The surface covered by the binder was a largely helical face of holo-[acyl-carrier-protein] synthase from Caldicellulosiruptor, where charged and hydrophobic side chains lay among the helices and their adjoining loops. The binder was an 81-residue minibinder. All structures and binding outcomes here were computed, with no affinity measurements behind them.

Target sequence: MIFNIGIDIVEVERFKNIKRFDSFLKRVFTQKELEYIRSKNFNMLTIAGYFAAKEAVAKALSTGIVFGFKDIEIQKDTNGCPKVKLYNRAKEICENLKITNIVLSISHQNSVAVACAIAEKEE

Starting binder sequence: MSDENKLKDAPGDNEIAAEVNGKEIIFTFDSREEALEFLRKILGADDGETLTATADNGNTYEFTAEEDGTISVRLIEEAAQ

In silico complex, binder last:
Amino acid sequence: MIFNIGIDIVEVERFKNIKRFDSFLKRVFTQKELEYIRSKNFNMLTIAGYFAAKEAVAKALSTGIVFGFKDIEIQKDTNGCPKVKLYNRAKEICENLKITNIVLSISHQNSVAVACAIAEKEE
Amino acid sequence: MSDENKLKDAPGDNEIAAEVNGKEIIFTFDSREEALEFLRKILGADDGETLTATADNGNTYEFTAEEDGTISVRLIEEAAQ
């Protein structure tokens, strides 16, 4: 059954005024995520989509915005579909809420990325 | 200036939660946009750079962009009189 839904919208323009973009990337993204972002030539829609996905997952877990962005890792499966892996506090919250699955979708058009996360629990 | 005419964000969209000394401290901003702007400033800061924010409990906290990629938060001023 669906426990909660999180939706987030991120404009690419918001990343253009970051003082140290390299530091931002290192503080927000895991090594695996950075490898993927690098494989996409640091495409700004890709970066915005992954950031939006982390925020959407946090909302679906009923948490506020937290500084543990690396605790919510966005991955791609062999079909290119986004998947979520949780660590530390995000994992603990997920376990305490008895969430068994998080379904994630990421889309973008023009200068906007949208992410939707659905947290599911057993009946 | 009145905020009654603004379109409201979803509940919690304008809040940042940080753990300080084992306690969750909530920082409420005027909008989701302002909360995200604060995050982007500290996440893209130089190592050792700081920003301050006043929490819902009235205390002022310092956010530090740490060299190891974390953001640390500490109390620097108890509620103003």

In the starting model, helix 1 of the binder ran across this face. At one end, its R32 formed salt bridges with target D8 and E55; at the other, its L43 rested against target F24, V28 and F69. The binder's D46, D47 and E49 followed the helix and met a basic patch made of target K19, R20 and R27. Each design was compared with the parent, meaning the best design up to that point.

Should D9M be made, recognition of the target was predicted to deteriorate sharply. Binder D9 sat in a loop and had no lasting contact with the target, and with methionine there the complex could not be modelled reliably. No lost contact explained the result. The starting design remained the parent.

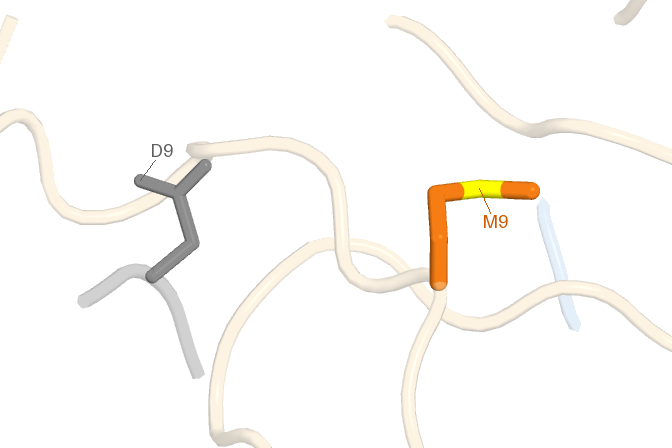
D9M laid onto the parent's pose, with the old side chain gray and the new one orange; target residues, blue in these close-ups, were too distant to be drawn here. Dashes in these pictures mark polar contacts in a single prediction; the discussion ignores those that don't recur across predictions.

As a variant of the parent, G44Y/F63L was a weaker predicted binder. Binder G44, at the end of helix 1, had made a backbone hydrogen bond with target R20, while F63 on strand 5 had leaned on target F67. The variant had no dependable placement on the target. A tyrosine may have been too bulky where the backbones met, but its effect could not be separated from that of F63L.

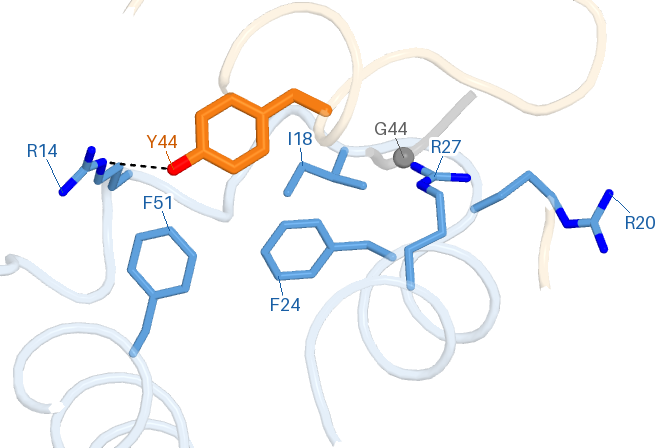
G44Y, shown with target R14, I18, R20, F24, R27 and F51.

Against the parent, L43W/G44K likely lost on binding by a wide margin. Besides its hydrophobic contacts, binder L43 had made backbone hydrogen bonds to target F24 and R27, next to the one between binder G44 and target R20. Both changes enlarged this closely fitted helix end, and no trustworthy pose emerged. Crowding was a plausible cause, though either change could have been responsible.

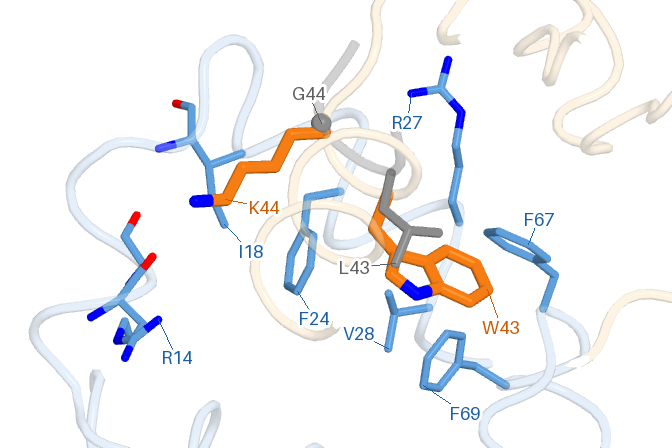
L43W/G44K laid onto the parent's pose, among target residues including F24, R27, V28, F67 and F69.

Once A35R was considered, binding was expected to increase greatly relative to the parent. Binder A35 in helix 1 had only grazed target I65, whereas the long, positively charged arginine reached target E55 and formed a salt bridge. Elsewhere, binder L43 gained contact with target F67 and binder R40 was relieved of a like-charge approach to target R14, although binder D13 came near the similarly charged target D8. The new ion pair was the most direct explanation for the gain. A35R was carried forward.

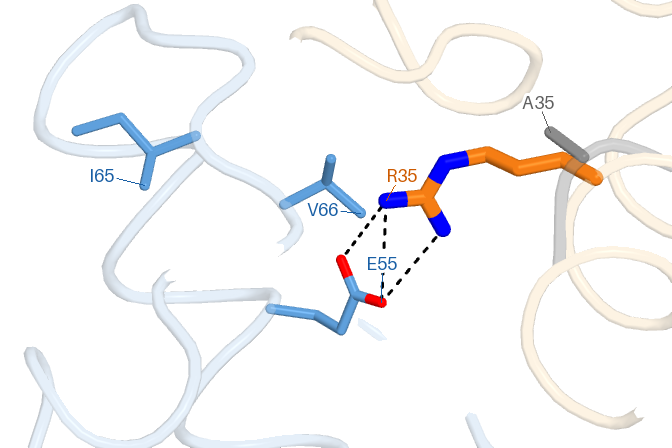
A35R, shown with target E55, I65 and V66.

Should A45D be added, recognition was predicted to fall steeply. Binder position 45, in the loop after helix 1, kept its backbone hydrogen bond to target R27, but the salt bridge between binder E49 and target K19 disappeared. Another carboxylate beside the binder's D46 and D47 may have unsettled an already acidic loop, despite the positive charges facing it.

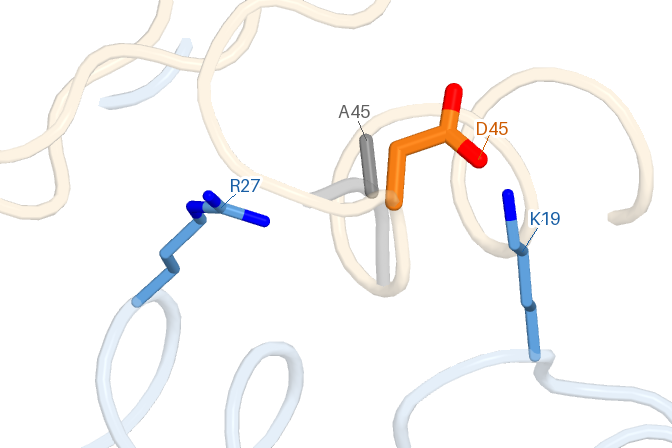
A45D, shown with target K19 and R27.

As a variant of the parent, D9M/E24V was a stronger predicted binder. Neither original residue held a persistent target contact in this parent. In a shifted pose, binder M9 nestled against target K54, E55, A58 and F69 and made a backbone hydrogen bond with target F67, while V24 on strand 3 met target V66. Binder K8 gained contacts with target V66 and F67, and binder A17 with V66, as binder I42, L43 and F63 let go of F67.

A flexible, nonpolar methionine could plausibly fit between an aromatic ring and the carbon stems of charged residues. Because D9M alone had fared badly in the starting design, any benefit from it appeared to depend on R35, V24 or both. The two changes entered the parent together.

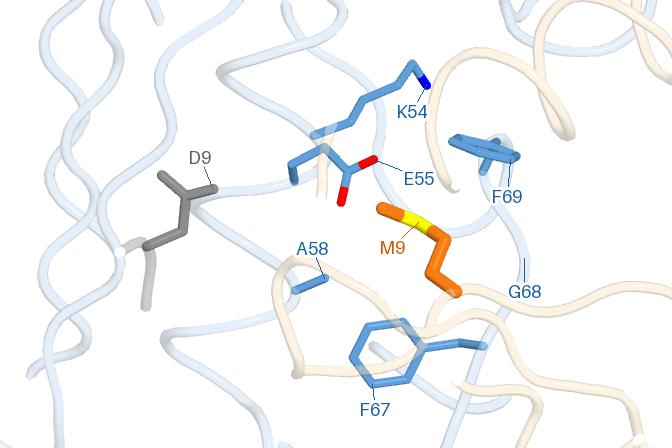
D9M with the old binder laid onto the new pose, shown with target K54, E55, A58, F67, G68 and F69.

Against this parent, R35T/D46P likely lost heavily on binding. Threonine at binder position 35 no longer reached target E55. Proline at loop position 46 still touched target K19 and R20, but could not reproduce the aspartate's salt bridges to them, and binder R40 lost a hydrogen bond to the backbone of target K16. Removing charge pairs at separate sites probably explained the drop, in unknown shares.

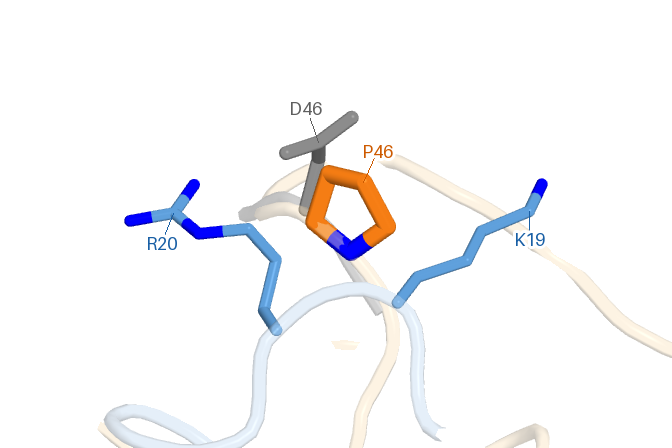
D46P, shown with target K19 and R20.

With A45E/A65Q, binding was expected to decrease greatly relative to the parent. Binder E45 kept the backbone bond to target R27 and paired with target K19, while binder E49 lost its own bridge to that lysine. On strand 5, Q65 lay against target R27, which the alanine had scarcely reached. The new salt bridge thus seemed only to replace an existing one, and the outcome resembled that of A45D.

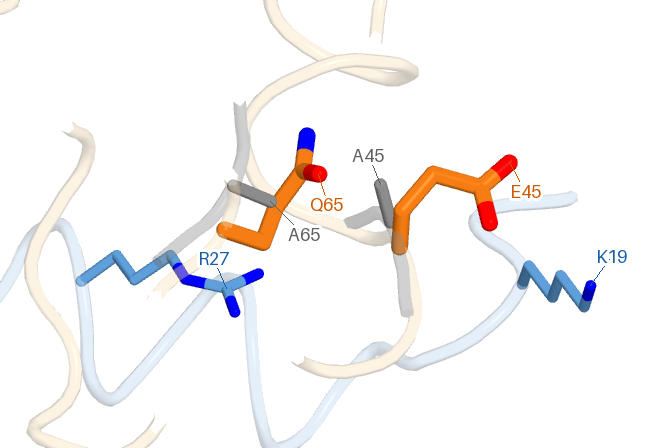
A45E/A65Q, shown with target K19 and R27.

Should R40I/L43D be made, recognition was predicted to worsen severely. In helix 1, binder R40 had touched target I18 and hydrogen bonded to the backbone of target R14, K16 and N17; isoleucine instead sat against target R14, F15, I18 and F24. Binder D43 preserved the backbone bonds but lost target F69 and placed a charge against target F24 and V28. Binder E19 also lost its bridge to target R89, while binder E66 gained a backbone bond to target R27. Burying a carboxylate looked like the larger liability, although this design did not isolate it.

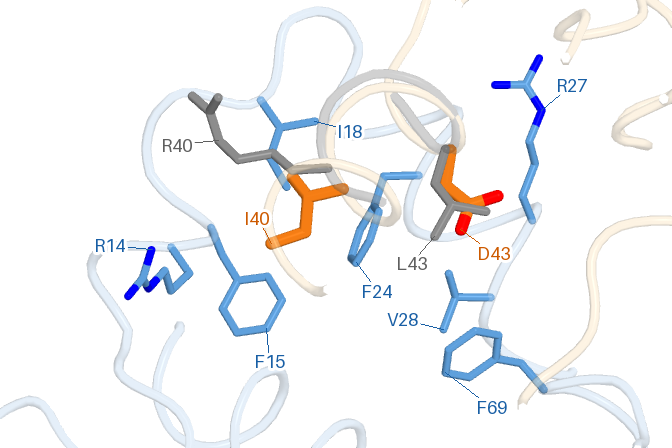
R40I/L43D, shown with target R14, F15, I18, F24, R27, V28 and F69.

As a variant of the parent, L43Q was a much weaker predicted binder. Glutamine retained the backbone hydrogen bonds and still touched target F24 and V28, but no longer packed against target F69 or R27. This single change pointed to the side chain itself: a polar amide seemed a poor substitute for leucine in that hydrophobic hollow, consistent with the design carrying L43D.

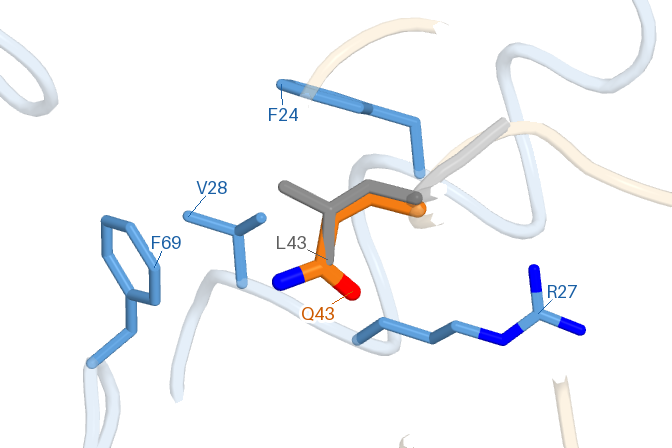
L43Q, shown with target F24, R27, V28 and F69.

Against the parent, E19Q/A45D likely lost a great deal of binding. Neutralizing binder E19 on strand 2 removed its salt bridge with target R89. Binder D45 kept the backbone bond to target R27 and this time paired with target K19. Every design with an acid at position 45 had now fared badly, with or without that pairing, which suggested that the small, neutral alanine suited the loop better.

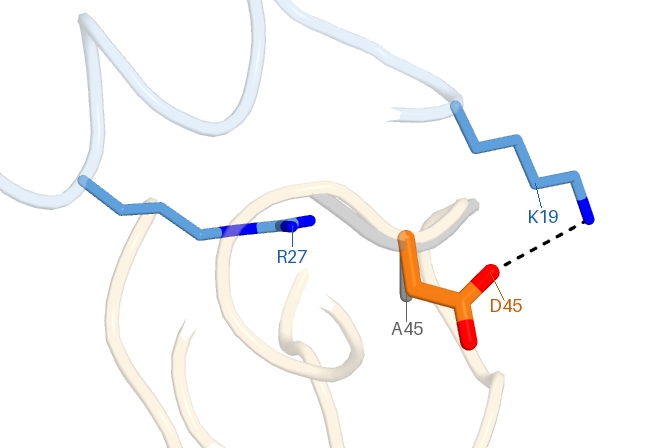
A45D, shown with target K19 and R27.

Once M9D/G44L was considered, binding was expected to drop far below that of the parent. The changes removed the methionine that had lain against target K54, E55, A58 and F69, and put a branched side chain where binder G44 had approached target R20. The model settled on no reliable complex. Both lost packing and crowding at the helix end could have contributed.

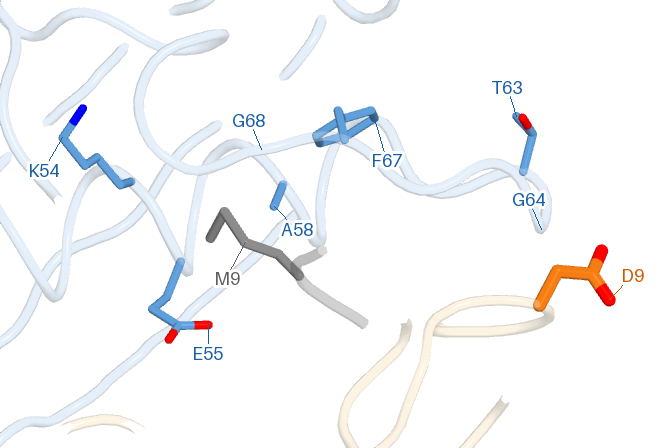
M9D laid onto the parent's pose, with target residues including K54, E55, A58 and F67.

Should L36E/R40F be made, recognition was predicted to improve. Both positions lay in helix 1. Binder L36 had touched target R14 and F51; glutamate stayed against R14 and added a salt bridge to it. Binder F40 gave up the arginine's hydrogen bonds to the target backbone and spread its ring against target R14, F15, I18, F24 and F51. The pair appeared complementary, with the acid meeting a positive charge and the ring covering a hydrophobic patch, including the F51 that position 36 had left. Neither was tested alone, and both were carried forward.

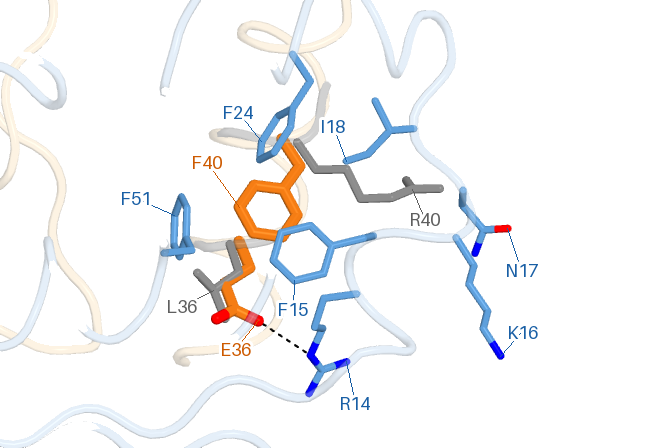
L36E/R40F, shown with target residues including R14, F15, I18, F24 and F51.

As a variant of the new parent, E66K was predicted to be about as effective a binder. Position 66 on binder strand 5 only brushed target R27 with either side chain, so the charge reversal probably lay too far toward the edge to matter. The parent was retained.

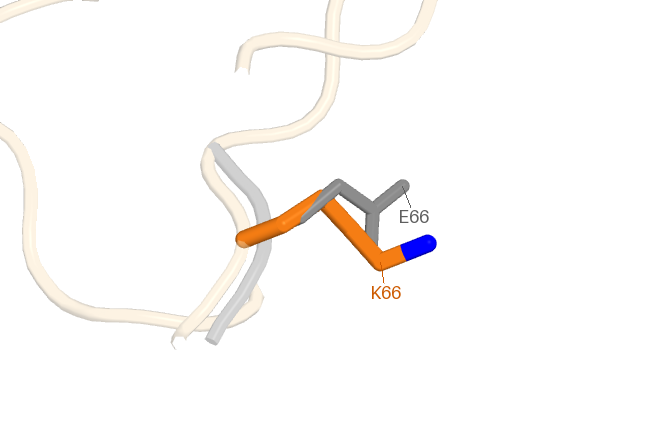
E66K, with no target residue near enough to be drawn.

Against the parent, D46W/A65Q likely lost substantially on binding. Tryptophan lay against target R20 but gave up the salt bridges from binder D46 to target K19 and R20. Binder Q65 touched and hydrogen bonded to target R27, which also picked up contacts from binder G69 and I71 while losing its bridge to binder D47. The added contacts apparently did not repay the loss of charge pairing along the basic patch.

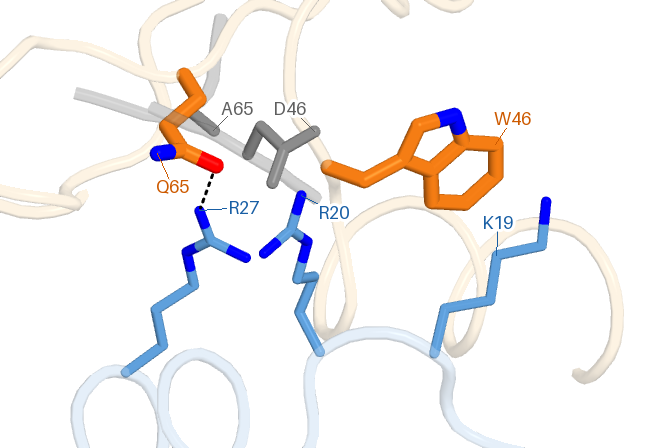
D46W/A65Q, shown with target K19, R20 and R27.

With L7W/R35N, binding was expected to decrease relative to the parent. On binder strand 1, W7 settled against target F69, which leucine had hardly reached, and binder M9 and L43 gained contacts with target G68 and R27, respectively. The short, neutral N35, however, lost the bridge to target E55. As in the design carrying R35T, that loss was a likely cost, and it could have masked any benefit from W7.

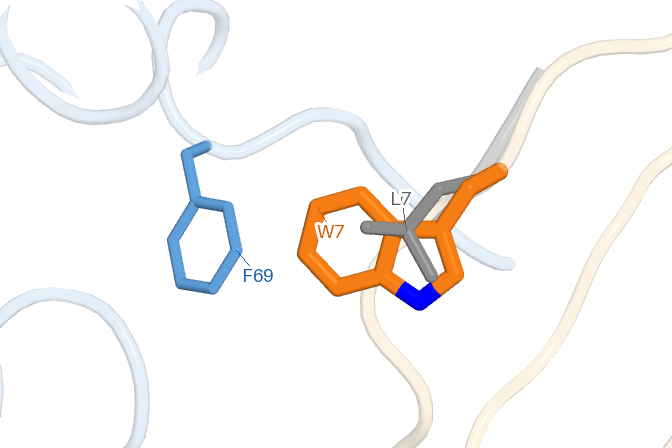
L7W, shown with target F69.

Should E19W/G69D be made, recognition was predicted to continue essentially unaltered. Binder W19 exchanged a salt bridge with target R89 for packing against it. On strand 6, binder D69 rested on target K26 and R27, where glycine had only skimmed R27. The changes may each have been neutral or may have offset one another, and they were not kept.

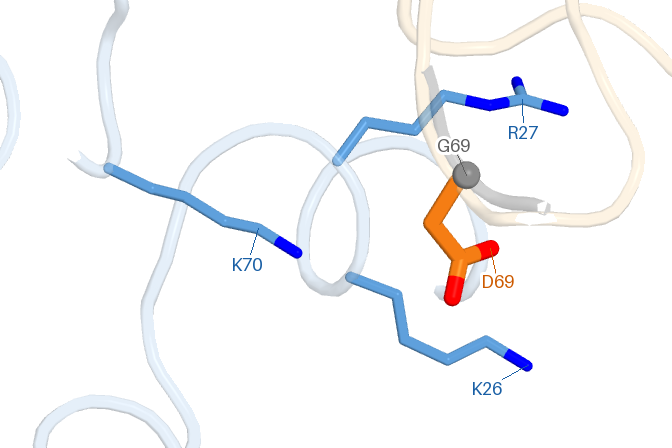
G69D, shown with target K26, R27 and K70.

The best design overall carried D9M/E24V/A35R/L36E/R40F. It was predicted to bind far better than the start, and its interface was modelled with confidence.

Final binder sequence: MSDENKLKMAPGDNEIAAEVNGKVIIFTFDSREEREEFLFKILGADDGETLTATADNGNTYEFTAEEDGTISVRLIEEAAQ

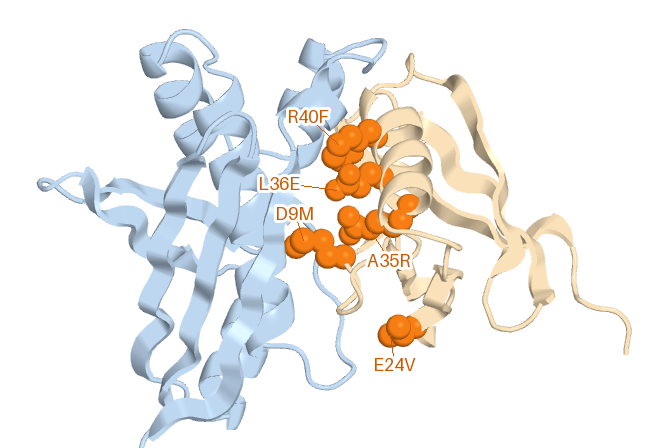
The whole final complex, with the target pale blue, the binder pale orange and the side chains that differed from the start as orange spheres.

The predictions favored a binder whose helix 1 set hydrophobic side chains between matched charges. Leucine at 43 suited target F24, V28 and F69, and an aromatic ring at 40 covered target F15, I18, F24 and F51, in company with an acid at 36 for target R14. Arginine at 35, reaching target E55, had the clearest individual support, and binder R32 paired with target D8 nearby. With R35 present, methionine at 9 and valine at 24 were favored together, supplying nonpolar contacts around target A58, V66, F67 and F69. Where the helix ended, the preferred arrangement was glycine at 44 and alanine at 45, followed by acids at 46, 47 and 49 facing target K19, R20 and R27.

The predictions disfavored designs with a polar residue or tryptophan at binder position 43, a bulky residue at 44, an acid at 45, a short neutral residue at 35, or no acid at 46, although many of these were seen only in paired changes. The substitutions E66K and E19W/G69D at the margins were tolerated but brought no predicted gain.